Target, a Nif11 domain-containing protein from Dysgonomonas: MALSNAFAFIKYIQLSNDFRKSCYNCKSKTDLITILACYEIAFTEEEFREAISASLFKCQTENEALKIKQIEWLYNLYPEK

Starting antibody Fv, numbered sequentially along each chain: VH: QVQLQHSGGGLEQPGGSLRISCAASGFPFEDGMGSWVRQAPGKGLQWVSTISMRRGTTHYADSVRGRFTVSRDTSKNMVYLQMNSLRVEDTALYYCVKYTITNFFWGQGTLVTVSS VL: DIQMTQSPATLSVSPGETVTLSCRASQSIPFLLAWYRHKAGQAPMILVSGASDRASGAPARFSGSGYGTEFTLTITSLQSEDFAVYYCLQYRGKPLTFGQGTKVEVK

Co-folded model of the target and the binder:
């Protein structure tokens, strides 16, 4: 399930310092998606937007929402190539 | 903190079957791979098989395809290798390997001997 | 298959020296590279994963770097137990593939 992969990515970024650091060390979105595809957690841009939106809807505090928005913002900073 | 405990192994005849297994403790299970890598006497390491813990997708070396089956039990954090139609050239020390994007762990290995 | 090439094949060095080992991948593997050493009769000992993340239990004198296709392992202040064969492997693809090794031996 490709949407479920985007949820998994958001979850692992929050739960694992090692996973977060490794993903943010990727030099491009292409590298990130390639790595995630090798581990069966790759997603499309639309699936990521949907997962971010759903995650924001489920937030119960402003701090939770800020963490999700930070993930979205950092993902969008990656160069395409 | 991460420990990979091997079990199974031993001596078998050509054409016989063995099952080996690997239990992980302390390992985040859902986002990684379980692999089997073997070392025959006097040889380097050879990849045998990989299973995705997330989806159960399997991959095999050509030399074992159709004879070996890798499987997993996510609730018990186990990886298995069922080895059928064993051949003398399958004699090796079999290592369980578990890895994620950032972490890579080796087990201590279990010996499989196939001889008449 | 992704081919892994190590250099040099052999290093002859004295205890206390610093050495750098190299590993090249035939195609990009971003950071999906591990370094291990393998002594006869023992299980492989993981030293570095993710190209640069020192493994738990690996001595602080081991460090890795690299991204894409070119990777290095540096061992500072060599100890007597460090005279061994060192290997890289890639875990981007299946099969997992291994370098042919670099032997670090006493001068």
């Amino acid at each position: 399930m490709a949407l479920s992969n985007a949820f998994a990515f958001i979850k692992y970024i929050q739960l694992s310092n090692d996973f977060r650091k490794s993903c943010y060390n990727c030099k491009s979105k292409t590298d990130l998606i390639t790595i995630l595809a090798c581990y069966e957690i790759a997603f499309t841009e639309e699936e990521f937007r949907e997962a971010i939106s759903a995650s924001l809807f489920k937030c119960q505090t402003e701090n939770e929402a800020l963490k999700i928005k930070q993930i979205e913002w950092l993902y969008n900073l990656y160069p395409e190539k | 903190q991460v420990q990979l405990q091997h079990s199974g192994g031993g001596l078998e005849q050509p054409g016989g079957s063995l099952r080996i297994s690997c239990a992980a403790s302390g390992f985040p299970f859902e986002d990684g791979m379980g692999s089997w890598v073997r070392q025959a006497p006097g040889k380097g390491l050879q990849w045998v098989s990989t299973i995705s813990m997330r989806r159960g997708t399997t991959h095999y070396a050509d030399s074992v395809r159709g004879r070996f089956t890798v499987s997993r039990d996510t609730s018990k954090n186990m990886v298995y290798l069922q080895m059928n139609s064993l051949r003398v050239e399958d004699t090796a020390l079999y290592y369980c390997v578990k890895y994620t994007i950032t972490n890579f762990f080796w087990g201590q290995g279990t010996l499989v001997t196939v001889s008449s | 298959d992704i081919q892994m090439t190590q250099s040099p094949a052999t290093l002859s060095v004295s205890p206390g020296e610093t050495v750098t080992l190299s590993c090249r991948a035939s195609q990009s593997i971003p950071f999906l590279l591990a370094w291990y050493r393998h002594k006869a009769g023992q299980a492989p000992m993981i030293l570095v994963s993710g190209a640069s993340d020192r493994a738990s239990g690996a001595p602080a004198r081991f460090s890795g770097s690299g991204y894409g296709t070119e990777f290095t392992l540096t061992i500072t202040s060599l100890q007597s137990e460090d005279f061994a064969v060192y290997y890289c492997l890639q875990y981007r693809g299946k099969p997992l593939t291994f370098g042919q090794g670099t032997k670090v031996e006493v001068k």

All structures and changes in binding were computed, not measured.

## Variant 1: VH R54K + Y99L + T100V

In the starting design, the initial reference, CDR-H2 residue R54 hydrogen-bonded to target N5 and the E40 backbone and packed against I41. In CDR-H3, Y99 rested on target Y39, which T100 only grazed.

The mutations left a much weaker predicted binder. K54 merely brushed target S4 and N5, L99 stayed on Y39, and V100 had no lasting contact. VH T102 gained a backbone hydrogen bond to Y39, but VH M33, T57 and I101 each lost a contact. Lysine may keep arginine's charge without reproducing its several hydrogen bonds, though the mutations were not separated.

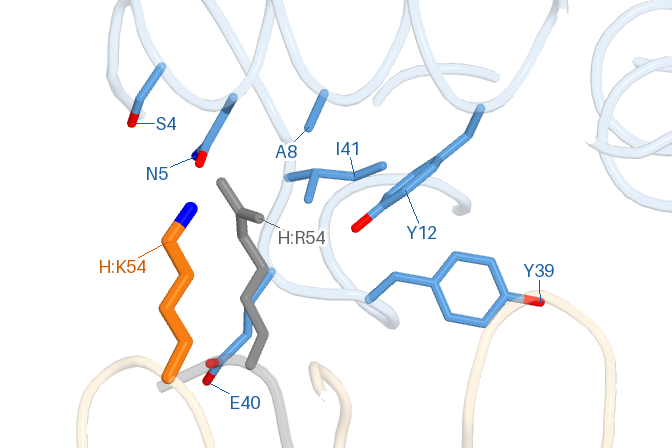
VH R54K near target N5, E40 and I41, with the old side chain gray, the new one orange and target residues blue. Each close-up shows one of several predicted models, with close polar atoms joined by dashes; the description keeps to bonds found in a majority of the models.

## Variant 2: VL D53G

D53, in CDR-L2, lightly touched target S22.

The predicted affinity with D53G roughly equalled that of the reference, which was kept. G53 made no persistent contact, suggesting that the aspartate had contributed little in this design.

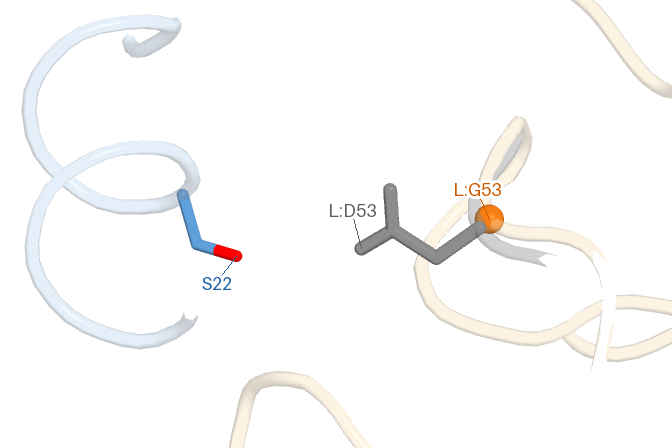
VL D53G beside target S22.

## Variant 3: VH I101L + VL P30G

VH I101, in CDR-H3, lay against the hydrophobic helix residues F19, I35 and Y39 of the target. VL P30, in CDR-L1, packed against target D31 and I35.

The variant's modelled binding fell far short of the reference. L101 kept F19 and Y39 but lost I35, which G30 barely reached. Uncovering I35 from both chains was a plausible cause, and glycine may also have loosened the loop.

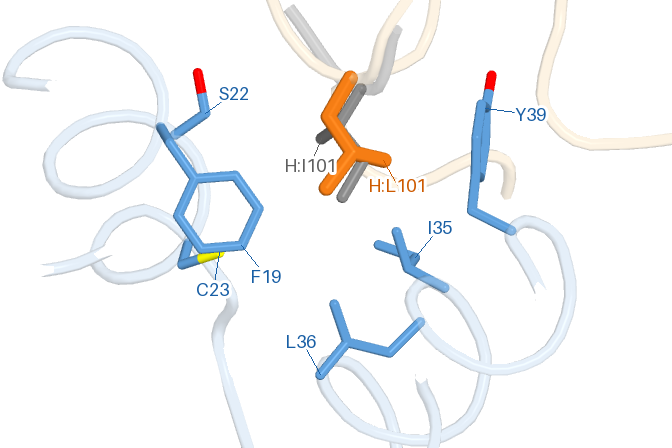
VH I101L among target F19, I35 and Y39.

## Variant 4: VH R54T

R54 bridged target N5, the E40 backbone and I41.

Set against the reference, this mutation was predicted to bind less well. T54 lost all three contacts and only skimmed target Y12. Threonine was probably too short to span the site.

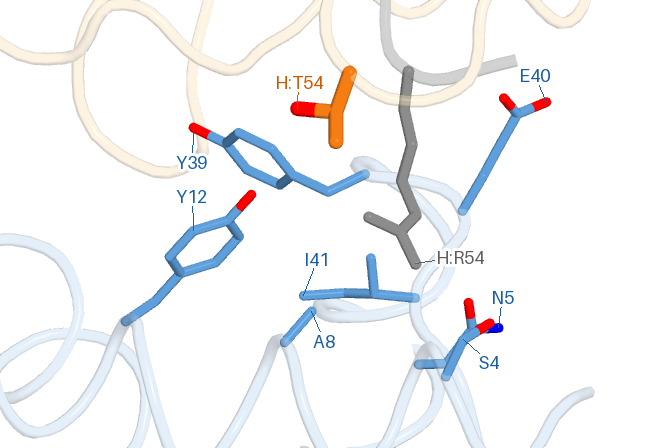
VH R54T with target N5, Y12, E40 and I41.

## Variant 5: VH S52R + R55L + VL Y91F

In CDR-H2, S52 hydrogen-bonded to target E40, while R55 packed against E40 and hydrogen-bonded to N5. VL Y91, in CDR-L3, grazed target Y39.

These mutations left a far weaker binder in the prediction. The variant could not be placed reliably on the target, so no contacts could explain the result. Disruption of the polar groups around E40 was one possibility.

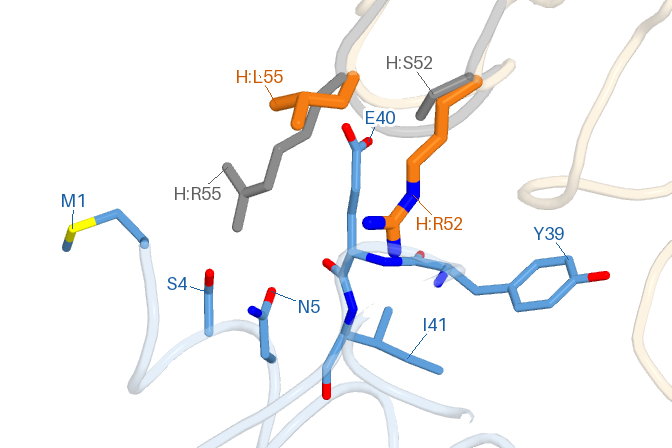
VH S52R + R55L near target N5 and E40, with the variant overlaid on the reference pose.

## Variant 6: VH T57H

T57, in CDR-H2, hydrogen-bonded to target E40.

The computed affinity with T57H was about level with the reference, and the mutation was not carried forward. H57 kept the bond, while contact with target F19 passed from VH I101 to T102. Either hydrogen-bond donor apparently served the carboxylate.

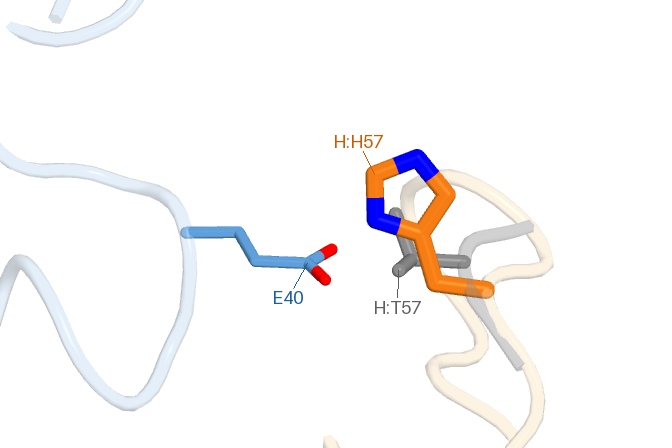
VH T57H beside target E40.

## Variant 7: VH S52P + R54Y + VL Y91T

VH S52 bonded to target E40, VH R54 engaged N5, E40 and I41, and VL Y91 had marginal contact with Y39.

Predicted binding underperformed the reference. P52 hardly touched E40, Y54 kept only I41, and T91 remained marginal. VH R55 and H59 gained hydrogen bonds to target S4 and E40, respectively, but these apparently did not offset the bonds lost at positions 52 and 54.

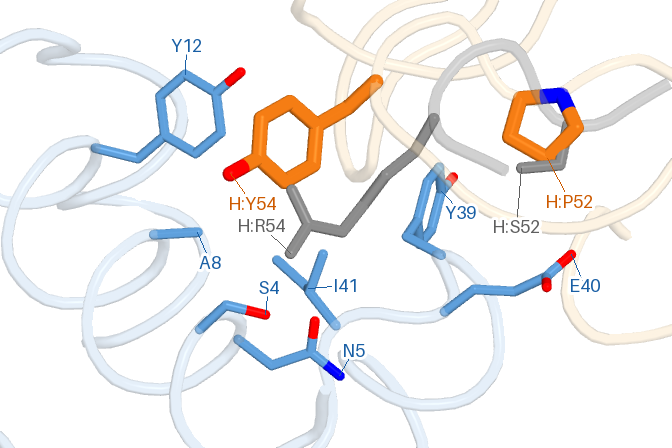
VH S52P + R54Y near target N5, E40 and I41.

## Variant 8: VH R55H

R55 hydrogen-bonded to target N5 and lay along E40.

Against the reference, R55H came out weaker in the model. H55 stayed on E40 and bonded to its backbone, but no longer reached N5. Neighboring VH R54 also lost N5 and I41, bonding to target Y12 instead. The shorter, mostly neutral histidine seemed to unsettle both positions.

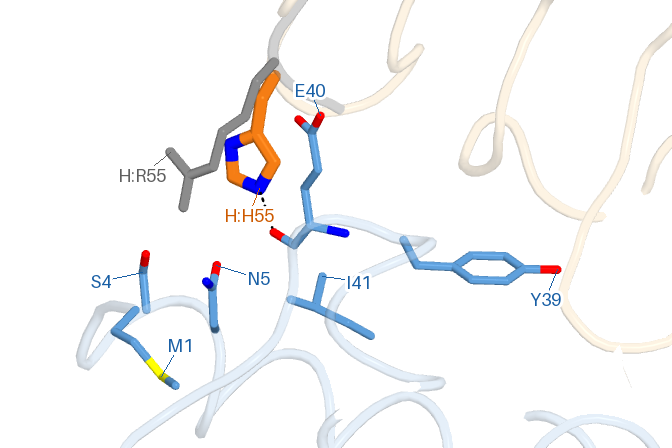
VH R55H with target N5, E40 and I41.

## Variant 9: VH R55N + Y99F + T102G

R55 contacted target N5 and E40. In CDR-H3, Y99 packed against target Y39 and T102 against S22.

The set left a much poorer predicted binder. No dependable binding pose emerged, so the loss could not be traced to any one mutation or contact.

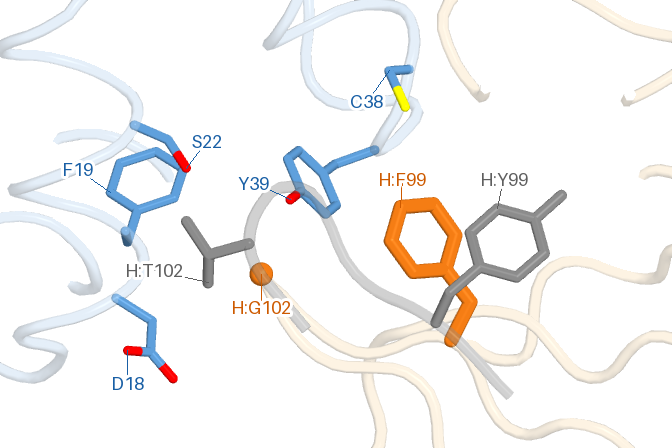
VH Y99F + T102G near target F19, S22 and Y39.

## Variant 10: VH S52T + I101M

S52 hydrogen-bonded to target E40, and I101 covered F19, I35 and Y39.

The predicted affinity of the pair exceeded that of the reference, and this variant became the new reference. T52 kept the hydrogen bond and also packed against E40, while M101 added target S22 to isoleucine's contacts. VH R55 gained a backbone bond to E40, and VH Y99 eased away from Y39. Threonine's extra methyl and methionine's flexible reach could each have improved the fit.

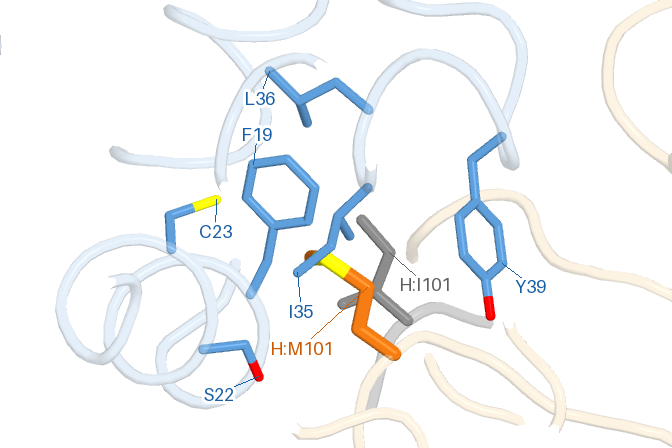
VH I101M among target F19, S22, I35 and Y39.

## Variant 11: VL L32W

L32, in CDR-L1, packed against target I35.

Modelled binding with L32W lagged far behind the reference. W32 still touched I35, but VL P30 no longer did, and VH E30 lost a hydrogen bond to target S16. The bulky indole probably crowded the site and shifted the binder.

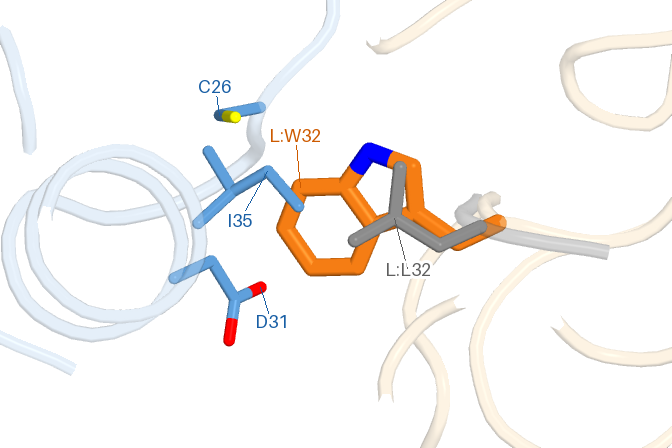
VL L32W near target C26, D31 and I35.

## Variant 12: VH Y99F + VL S28A + R92S

VH Y99 now only grazed target Y39, and VL S28 had no regular contact. VL R92, in CDR-L3, brushed target T34 and C38.

This set was predicted to underperform the reference. F99 and A28 behaved like their predecessors, and S92 brushed only C38. Such small contact changes did not explain the loss.

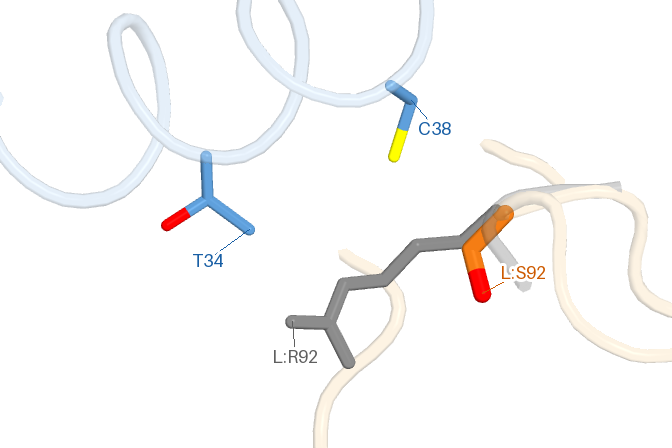
VL R92S near target T34 and C38.

## Variant 13: VH T52S

T52 both hydrogen-bonded to and packed against target E40.

Restoring serine, with VH M101 retained, left a weaker predicted binder. S52 kept the bond but lost the packing, although VH Y99 returned to target Y39. This isolated a benefit of threonine, most likely from its methyl group.

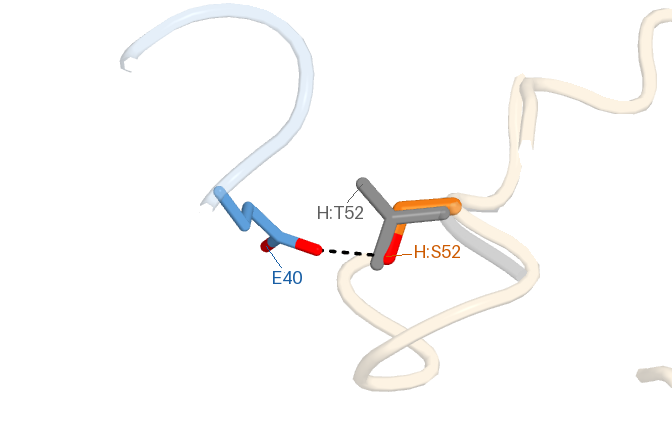
VH T52S beside target E40.

## Variant 14: VH T52R + R54K + T102K

T52 held target E40, R54 engaged N5, E40 and I41, and T102 hydrogen-bonded to and packed against S22.

The computed affinity trailed the reference by a wide margin. R52 formed a salt bridge with E40 and contacted target Y39, but K54 only grazed Y12, and K102 lost the bond to S22. VH D31 also lost its bond to Y12. The salt bridge evidently could not compensate, and losing R54 was again a likely contributor.

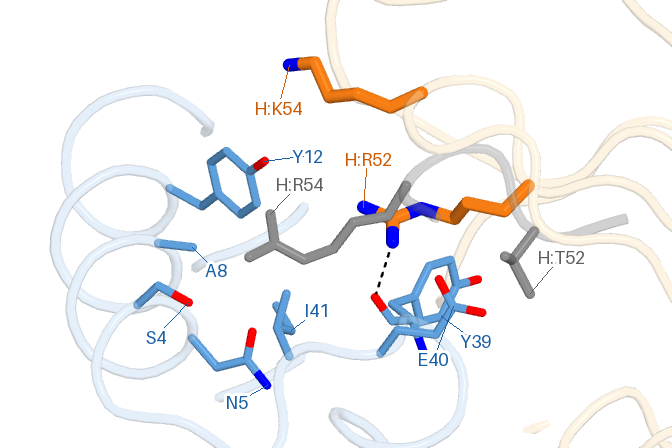
VH T52R + R54K with target N5, Y39, E40 and I41.

## Variant 15: VH D31L

VH D31, in CDR-H1, hydrogen-bonded to target Y12.

The variant's predicted binding outperformed the reference, and it became the new reference. L31 packed against target Y12 and F19, while VH E30 lost its bond to S16. Covering two aromatic rings with a nonpolar side chain was probably worth more than those hydrogen bonds.

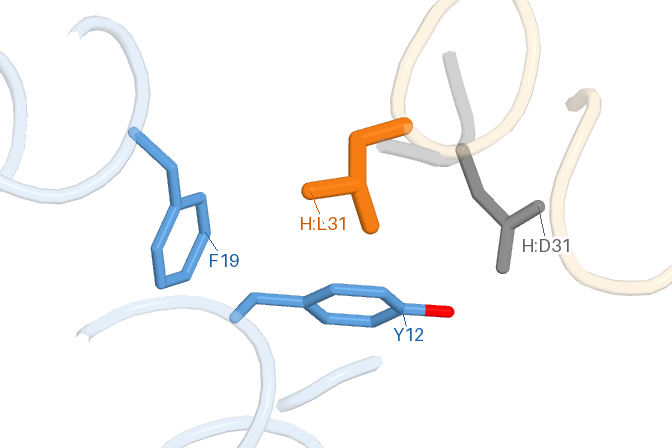
VH D31L against target Y12 and F19.

## Variant 16: VH L31I + VL R92I

VH L31 lay on target Y12 and F19, and VL R92 now packed against T34.

In the prediction, this pair roughly matched the reference, which was retained. VH I31 extended its contacts to target Y39 and I41, and VH E30 packed against Y12, but VL I92 only skimmed T34, I35 and C38. A gain and a loss may have cancelled, or neither mattered much.

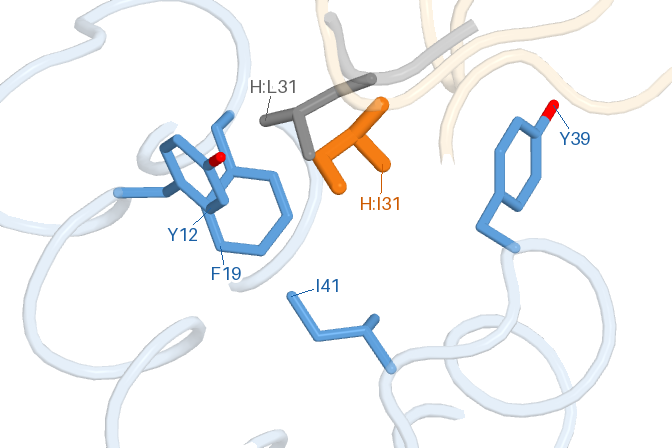
VH L31I among target Y12, F19, Y39 and I41.

## Variant 17: VH T102I + VL P30V + L32V

VH T102 hydrogen-bonded to target D18 and S22. VL P30 packed against target D31 and I35, and VL L32 against I35.

The mutations left a stronger predicted binder, which became the reference. I102 packed against target D18 and K21, V30 added T34 to proline's contacts, and V32 barely reached I35. VH F29 settled onto target Y12, S16 and F19, while VH M33 left C38 and Y39 and VH T100 lost a backbone bond to Y39. The gain may have come from this broader repacking, and no single mutation could be credited.

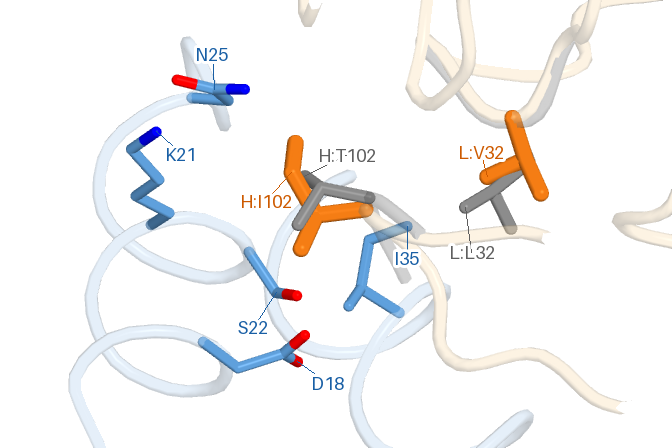
VH T102I + VL L32V near target D18, K21, S22 and I35.

## The final design and the target's preferences

Variant 17 was the best design overall and was predicted to bind far better than the start. It carried VH D31L + S52T + I101M + T102I and VL P30V + L32V.

Final sequence: VH: QVQLQHSGGGLEQPGGSLRISCAASGFPFELGMGSWVRQAPGKGLQWVSTITMRRGTTHYADSVRGRFTVSRDTSKNMVYLQMNSLRVEDTALYYCVKYTMINFFWGQGTLVTVSS VL: DIQMTQSPATLSVSPGETVTLSCRASQSIVFVLAWYRHKAGQAPMILVSGASDRASGAPARFSGSGYGTEFTLTITSLQSEDFAVYYCLQYRGKPLTFGQGTKVEVK

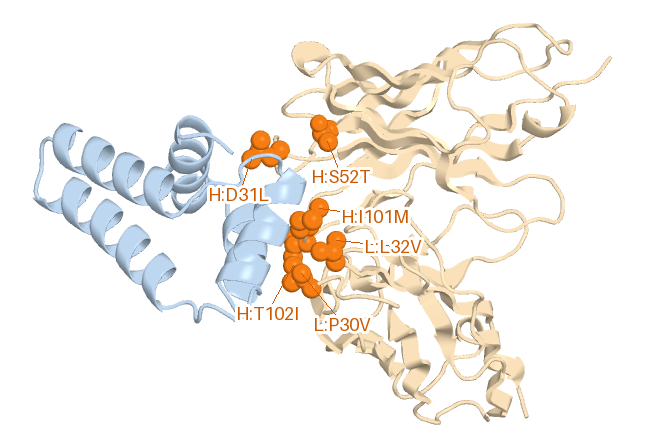
The final complex, with the target pale blue, the binder pale orange and side chains that differ from the start as orange spheres.

The predictions favored nonpolar cover for the target's helical surface at Y12, F19, I35 and Y39. In the final model, VH F29, L31 and M101 and VL V30 and F31 supplied it. Leucine beat aspartate at VH 31, and isoleucine appeared tolerable there. Nearby, VH I102 packed against target D18 and K21, VH T100 and N103 hydrogen-bonded to D18, and VL D53 formed a salt bridge with K21. The framework residue VL Y67, never mutated, held target C26, K27 and D31.

Around the target's loop residue E40, the predictions favored hydrogen-bond donors of the right size: threonine at VH 52, arginine at VH 54 and 55, and threonine or histidine at VH 57. Every variant that replaced either arginine fared worse.

The clearest things to avoid, by these predictions, were shortening VH R54 or R55, reverting VH T52 to serine and placing tryptophan at VL 32. Arginine or proline at VH 52 and glycine at VL 30 or VH 102 were also suspect, though they were tried only alongside other mutations.